User: The target is the divalent-cation tolerance protein CutA from a Candidatus Sericytochromatia bacterium.

Target sequence: MSDFGSELGTDYCVVYLTAASLEQAQLLADTLVQEQLAACVNRVGPVHSTYLWQGELCQDQEYLLIVKTRQMRLSALTARVQALHSYEVPEVIALPIVGGLDRYLKWIGSQTPDL

Starting nanobody sequence: QVQLQESGGGSVQAGGSLRLSCVASGSGFSILINDWYRQAPGKQRELVAGITFSGRTIYGDFVKGRFTISRDNAKNTVYLQMDSLKPEDTAVYYCAALAAYDVDDVETYWGHGTQVTVSS

In silico complex, binder last:
Amino acid sequence: MSDFGSELGTDYCVVYLTAASLEQAQLLADTLVQEQLAACVNRVGPVHSTYLWQGELCQDQEYLLIVKTRQMRLSALTARVQALHSYEVPEVIALPIVGGLDRYLKWIGSQTPDL
Amino acid sequence: QVQLQESGGGSVQAGGSLRLSCVASGSGFSILINDWYRQAPGKQRELVAGITFSGRTIYGDFVKGRFTISRDNAKNTVYLQMDSLKPEDTAVYYCAALAAYDVDDVETYWGHGTQVTVSS
Repeated sequence: MSDFGSELGTDYCVVYLTAASLEQAQLLADTLVQEQLAACVNRVGPVHSTYLWQGELCQDQEYLLIVKTRQMRLSALTARVQALHSYEVPEVIALPIVGGLDRYLKWIGSQTPDL
Repeated sequence: QVQLQESGGGSVQAGGSLRLSCVASGSGFSILINDWYRQAPGKQRELVAGITFSGRTIYGDFVKGRFTISRDNAKNTVYLQMDSLKPEDTAVYYCAALAAYDVDDVETYWGHGTQVTVSS
């Protein structure tokens, strides 16, 4: 009964990450897809980020990247983003895909073969 | 632990060529991607070229066809052929490897860098 995510999800995930500029967002998106660490990257922005840093309220414009990939790619994807990113500690968080259109999920897998 | 050593840097006149090499040593890892980065004084590090295990390549926009990355898997060596060099290519060039010790132990390892100087 694994057809519809009976194990709390699928083999796929969505990764959220942010980039400081359009140029960085494009580099990250193109690189991850061309290197088959991701099937697809949506670039959304500009977005406005608000947070506390060293006690100060900060406001930045950033670009949100929504990445679709296999869960087994997370370690490689994370390390690749760290190498490419301008931030020392980039925002990289993953959420499991619990289910979806089967043909679409299979497509994600087809674009992220074993390296 | 993966160790990377660059070689082939040096001084060259504008329009000249250099070939950089980077040898990976150590055991127990698989290299997934090899890269070359460069960094000039006071500038951010930037990607020059990358090559995956399967041979897929990427290049920074500034390369414009002048550089070629290649890899010899049997020797664990990656190369950067640099042609039509310009003074603005002057930088320290770093080899990098995205290497896995297992599916959940993947990191980027960096070489020590090799200086490339292009004079007019």

Expert: Every structure and binding outcome here is computed, and none is measured.

User: Numbering sequentially along each chain, what does D35→N in the nanobody's CDR1 do?

Expert: This variant comes out far behind the starting design in the prediction. The binder's D35 forms a salt bridge with target R80, although it also lies near the negatively charged target E35. With asparagine, the complex cannot be modelled reliably. The replacement keeps the size but removes the charge, so the attraction to R80 probably outweighs any repulsion from E35. The starting design remains the baseline.

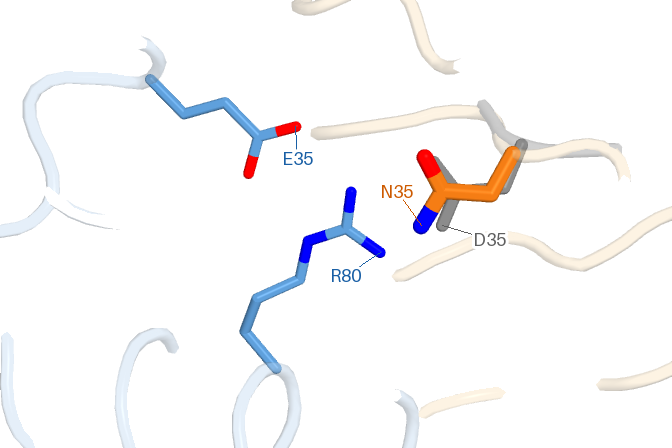
D35→N superimposed on the earlier pose near target E35 and R80, with the old side chain gray, the new one orange and target residues blue. Throughout, dashed lines are the polar contacts of just the one model drawn; the description keeps to bonds found in a majority of the models.

User: What about V103→S in CDR3?

Expert: It comes out about level in the prediction, so the baseline keeps valine. V103 rests against target M72, whereas the small, polar serine only grazes target S75. That hydrophobic contact with M72 appears to contribute little.

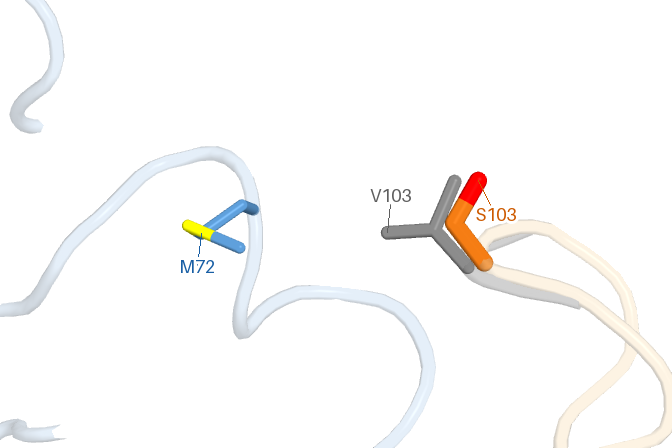
V103→S beside target M72.

User: How does L32→M/D35→W/E107→I fare?

Expert: It is expected to be a much weaker binder and is set aside. In the baseline, CDR1's L32 touches target L115, D35 pairs with target R80, and CDR3's E107 brushes target A79. The variant has no dependable placement. A bulky, neutral tryptophan cannot supply the salt bridge, which is a plausible cause, but the three effects cannot be separated.

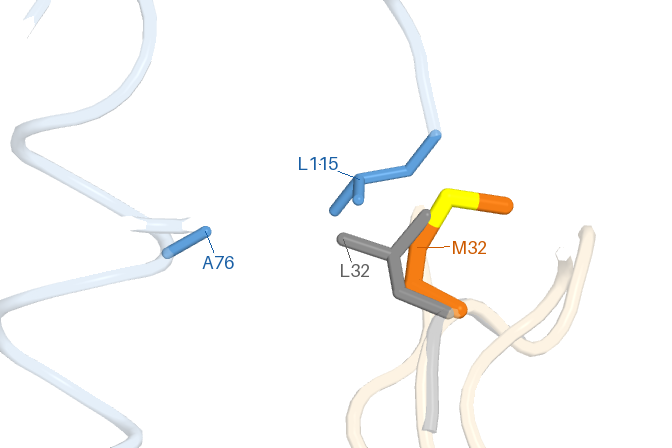
L32→M overlaid on the earlier pose, with target A76 and L115.

User: And S54→D in CDR2?

Expert: The variant comes out ahead in the prediction and becomes the baseline. S54 has no consistent partner, and aspartate only skims Q36, in a target loop. More changes nearby: binder R56 now hydrogen-bonds to Q36, and the backbone of binder T57 to target Q34, while binder I58 loses contact with Q34. The aspartate may help indirectly, by settling CDR2 into a shape that suits these glutamines.

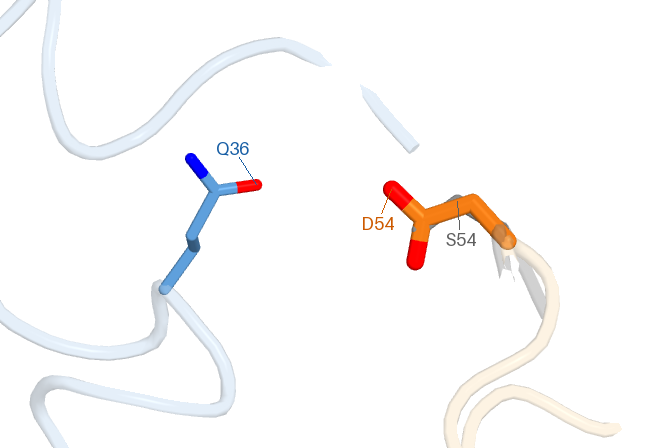
S54→D beside target Q36.

User: What happens with V103→L in CDR3?

Expert: Predicted binding is essentially unchanged, and the baseline stays. Where valine leans on target M72, the longer leucine makes only glancing contact with M72 and S75. The backbone of binder V106 gains a hydrogen bond to S75, with no clear net benefit. Together with the serine result, this suggests a tolerant position.

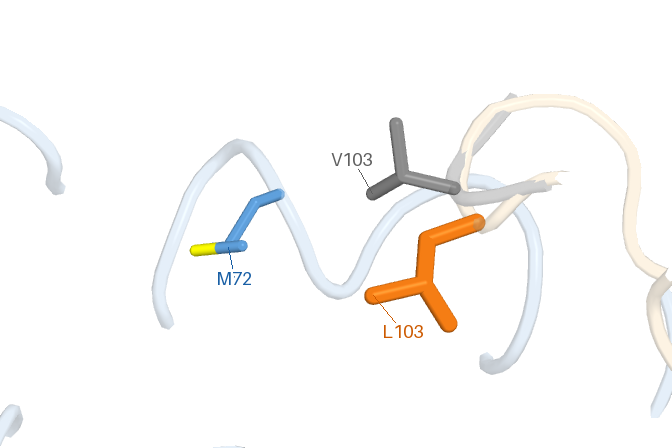
L103 and the original valine, showing V103→L near target M72.

User: How about L32→R in CDR1?

Expert: A much weaker binder is expected, so leucine stays. L32 makes a hydrophobic contact with L115, in a loop at the target's C-terminus. Arginine hardly reaches that residue, and binder framework residue W110 also loses its contact with target A83. A long, charged side chain seems to suit this nonpolar spot poorly, and may shift the binder more widely.

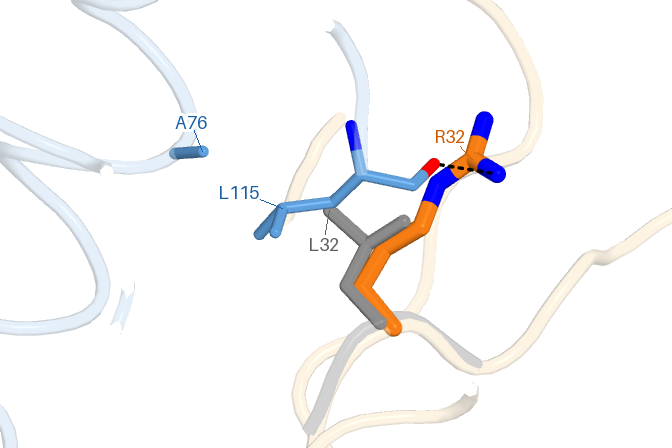
L32→R with target A76 and L115.

User: What does D35→Q/T52→K/D104→Q do?

Expert: It falls far behind in the prediction and is not kept. The baseline has D35 paired with target R80, CDR2's T52 against target E35, and CDR3's D104 lightly touching target S75. Lysine might seem a good partner for E35, but no trustworthy arrangement emerges to show such a pairing. Losing the charge at 35 could suffice, though the other replacements may contribute.

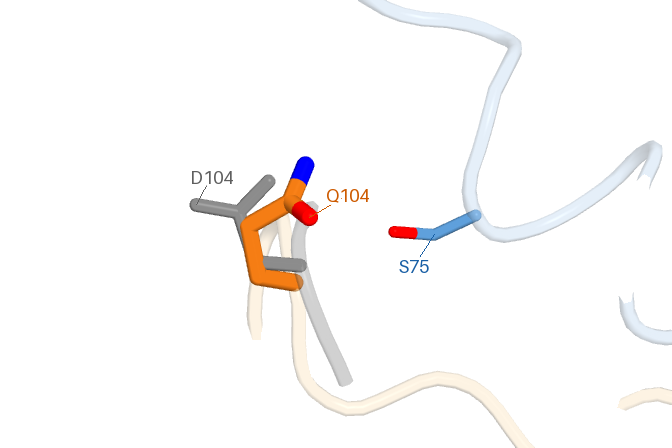
D104→Q superimposed on the earlier pose, near target S75.

User: And L32→S/I33→F/D104→P?

Expert: This is expected to be a far weaker binder, leaving the baseline in place. Besides the contacts of L32 with target L115 and D104 with target S75, it alters CDR1's I33, which lies against target E35 and R80. The variant's position on the target is uncertain. Serine removes hydrophobic surface, phenylalanine adds bulk and proline restricts the backbone, and any of these could be responsible.

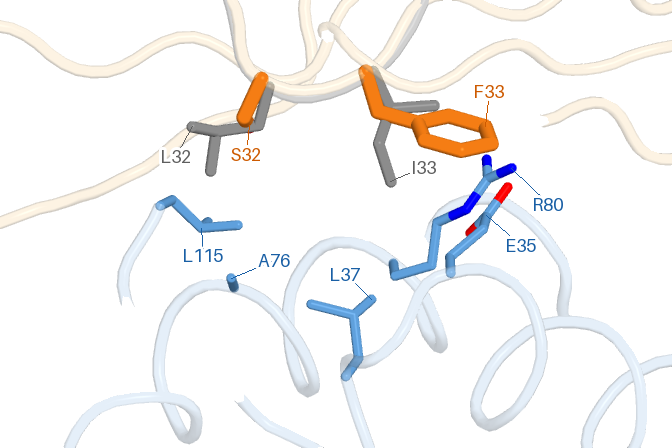
I33→F and L32→S overlaid on the earlier pose, with target E35, L37, A76, R80 and L115.

User: How does L32→V/T57→I/D104→N compare?

Expert: In the prediction it comes out far behind, and it is dropped. Valine preserves the contact with target L115, and N104 makes a backbone hydrogen bond to target S75, which D104 only brushes. In CDR2, however, T57's backbone hydrogen bond to target Q34 gives way to a faint touch from isoleucine. That loss may matter, but these modest changes do not fully explain so large a drop.

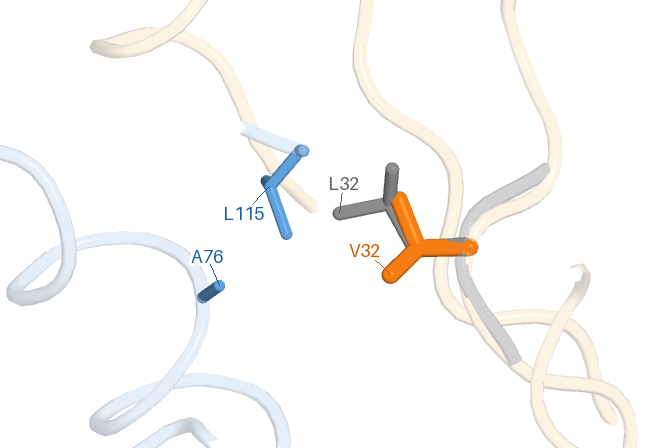
L32→V with target A76 and L115.

User: What about I33→Y/I58→P/V103→I?

Expert: Expect a much weaker binder, so the baseline holds. There, I33 meets target E35 and R80, CDR2's I58 lies on the target helix at D30 and T31, and V103 meets target M72. The variant finds no reliable fit. Since 103 tolerates other replacements, crowding by tyrosine or backbone distortion by proline seems likelier, although neither is tested alone.

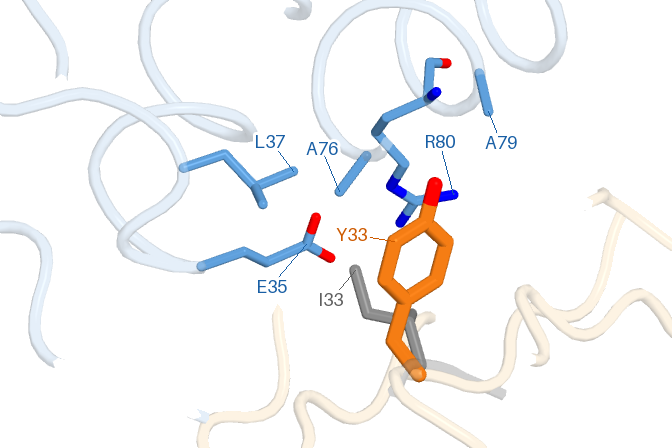
I33→Y superimposed on the earlier pose, with target E35, L37, A76, A79 and R80.

User: What does D35→E/T57→N/V106→A give?

Expert: The prediction puts it far behind, and none of it carries forward. The replacements affect D35's salt bridge to target R80, T57's backbone bond to target Q34, and the fit of CDR3's V106 against target S75 and A76. The new contacts cannot be read with confidence. Glutamate keeps the charge but reaches farther, perhaps too far, while alanine offers the helix less surface than valine. Their separate effects are unknown.

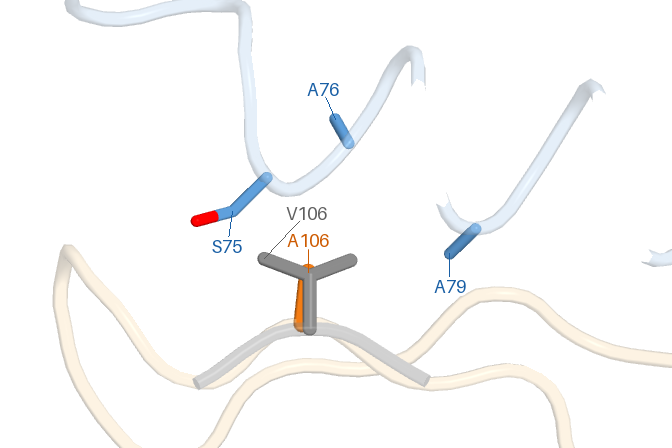
V106→A overlaid on the earlier pose, with target S75, A76 and A79.

User: And L32→M/D35→E/I58→R?

Expert: It too is expected to be a much weaker binder and is discarded. The baseline's contacts from L32 to target L115, D35 to target R80, and I58 to target D30 and T31 give way to an unresolved binding mode. Arginine could in principle pair with D30, but nothing here supports that. Both variants with glutamate at 35 fare poorly, hinting that length matters as well as charge, though both carry other replacements.

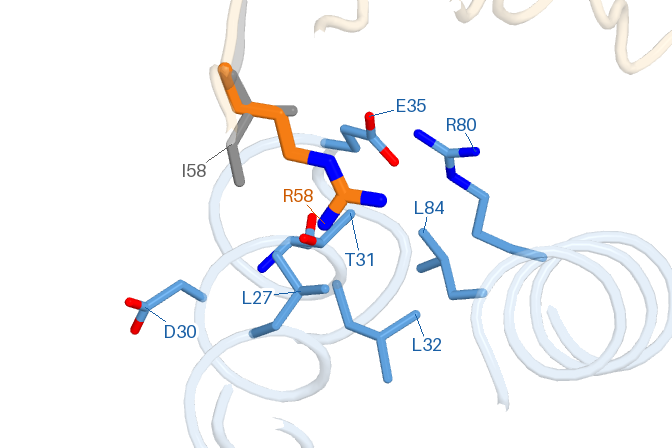
I58→R superimposed on the earlier pose, with target L27, D30, T31, L32, E35, R80 and L84.

User: What is the effect of R56→G in CDR2?

Expert: It comes out far behind in the prediction, so arginine stays. R56 both lies along target Q36 and hydrogen-bonds to it. Glycine has no lasting contact, and neighboring T57 loses its backbone bond to target Q34. The arginine thus appears to anchor this part of CDR2, and glycine's flexibility may loosen it further.

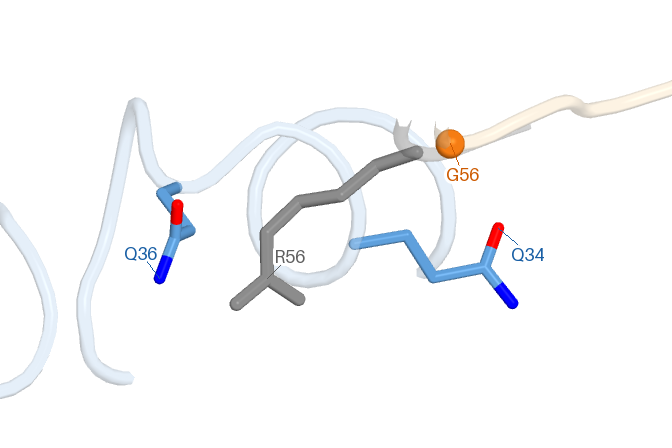
R56→G with target Q34 and Q36.

User: How does I33→V/N34→D/F53→S do?

Expert: This variant is expected to be a stronger binder and becomes the baseline. The smaller V33 keeps isoleucine's contact with target E35 but gives up target R80, which CDR3's L98 now touches. Binder positions 34 in CDR1 and 53 in CDR2 have no steady target contact before or after. Valine may leave more room around R80, or the other two may influence loop shape, so the credit belongs to the set.

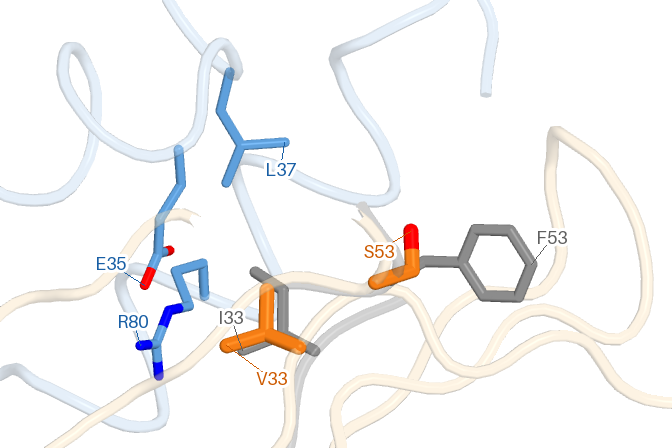
I33→V and F53→S with target E35, L37 and R80.

User: What about T57→G/I58→T/L98→F?

Expert: It lands far behind the baseline in the prediction and is not adopted. In the baseline, T57 bonds through its backbone to target Q34, I58 covers target D30 and T31, and L98 fits against target A79 and R80. The variant yields no credible complex. Glycine and threonine could loosen CDR2's hold, and phenylalanine could crowd R80, but no single cause is established.

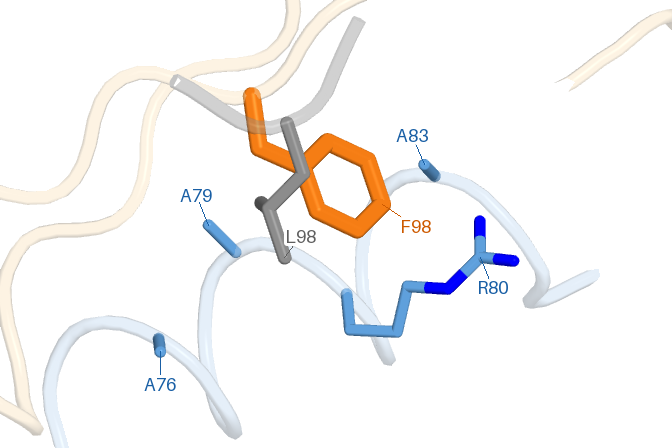
L98→F overlaid on the earlier pose, with target A76, A79, R80 and A83.

User: And T108→E in CDR3?

Expert: A weaker binder is expected, so threonine stays. T108 sits against target A83. Glutamate keeps that contact and adds a salt bridge to target R80, so the contacts alone do not explain the decline. R80 already pairs with binder D35, and another acid nearby may repel that aspartate or cost more to strip of water than it repays.

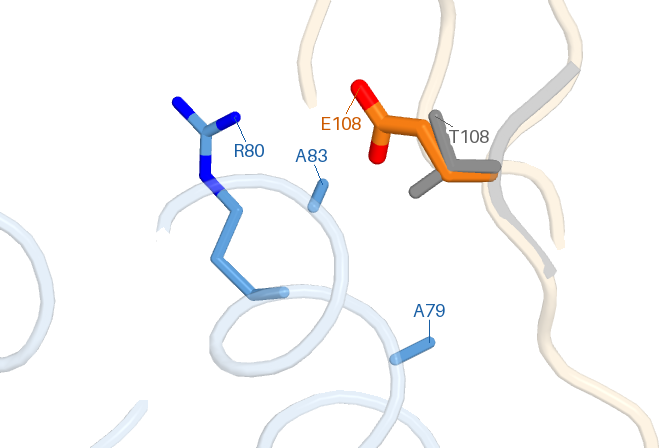
T108→E with target A79, R80 and A83.

User: What happens with V33→I/D34→N/D54→S?

Expert: It comes out behind in the prediction, and the baseline stands. These replacements restore the starting residues, leaving only F53→S. I33 regains target R80, position 34 still has no steady partner, and S54 loses aspartate's light touch on target Q36. Binder I58 trades target D30 for Q34, T57 loses its backbone bond to Q34, and framework L47 loses target L27. Serine at 53 alone therefore does not reproduce the baseline, and the lost backbone bond fits the idea that D54 organizes CDR2.

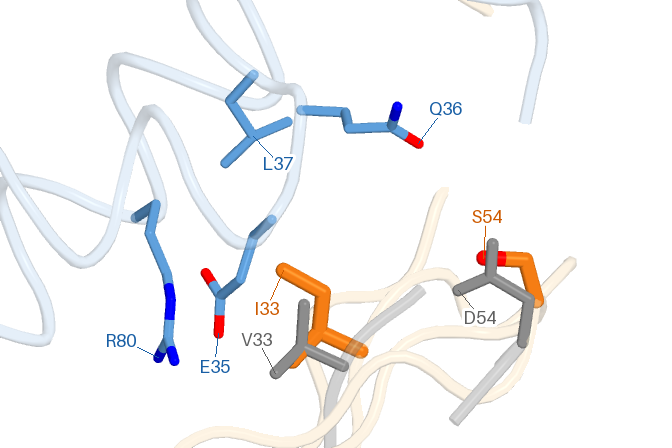
V33→I and D54→S with target E35, Q36, L37 and R80.

User: Which design is best overall?

Expert: The one carrying I33→V/N34→D/F53→S/S54→D. It is expected to be a much stronger binder than the start, with moderate confidence in its modelled interface.

Final sequence: QVQLQESGGGSVQAGGSLRLSCVASGSGFSILVDDWYRQAPGKQRELVAGITSDGRTIYGDFVKGRFTISRDNAKNTVYLQMDSLKPEDTAVYYCAALAAYDVDDVETYWGHGTQVTVSS

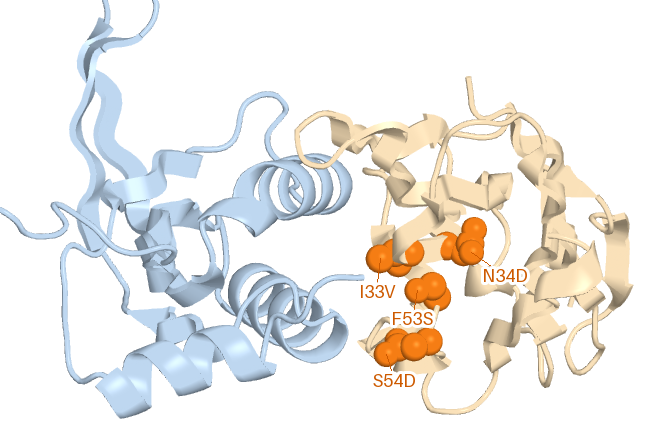
The whole final complex, with the target pale blue, the binder pale orange and side chains that differ from the start as orange spheres.

User: What does this target want from a binder?

Expert: The predictions favor a short acid, aspartate, at binder position 35 to pair with target R80, arginine at 56 to hold target Q36, and leucine at 32 against target L115. Single replacements at each bring large predicted losses. They also favor aspartate at 54, which accompanies the backbone bond from T57 to target Q34, and valine at 33 in combination with D34 and S53.

Mostly nonpolar side chains cover the target's helices: I58 on D30 and T31, L98 on A79 and R80, V106 on S75 and A76, and T108 on A83. From the framework, L47 meets target L27 and L84, W110 meets A83, and Y37 hydrogen-bonds to R80. Most of these are not tested individually, while binder position 103 accepts valine, serine or leucine.

The predictions argue against neutralizing binder D35, putting arginine at 32, removing R56's side chain, or offering target R80 a second acid from 108. With less certainty, since they appear only in combinations, they also disfavor aromatic rings at 33 and 98 and replacements of T57 or I58.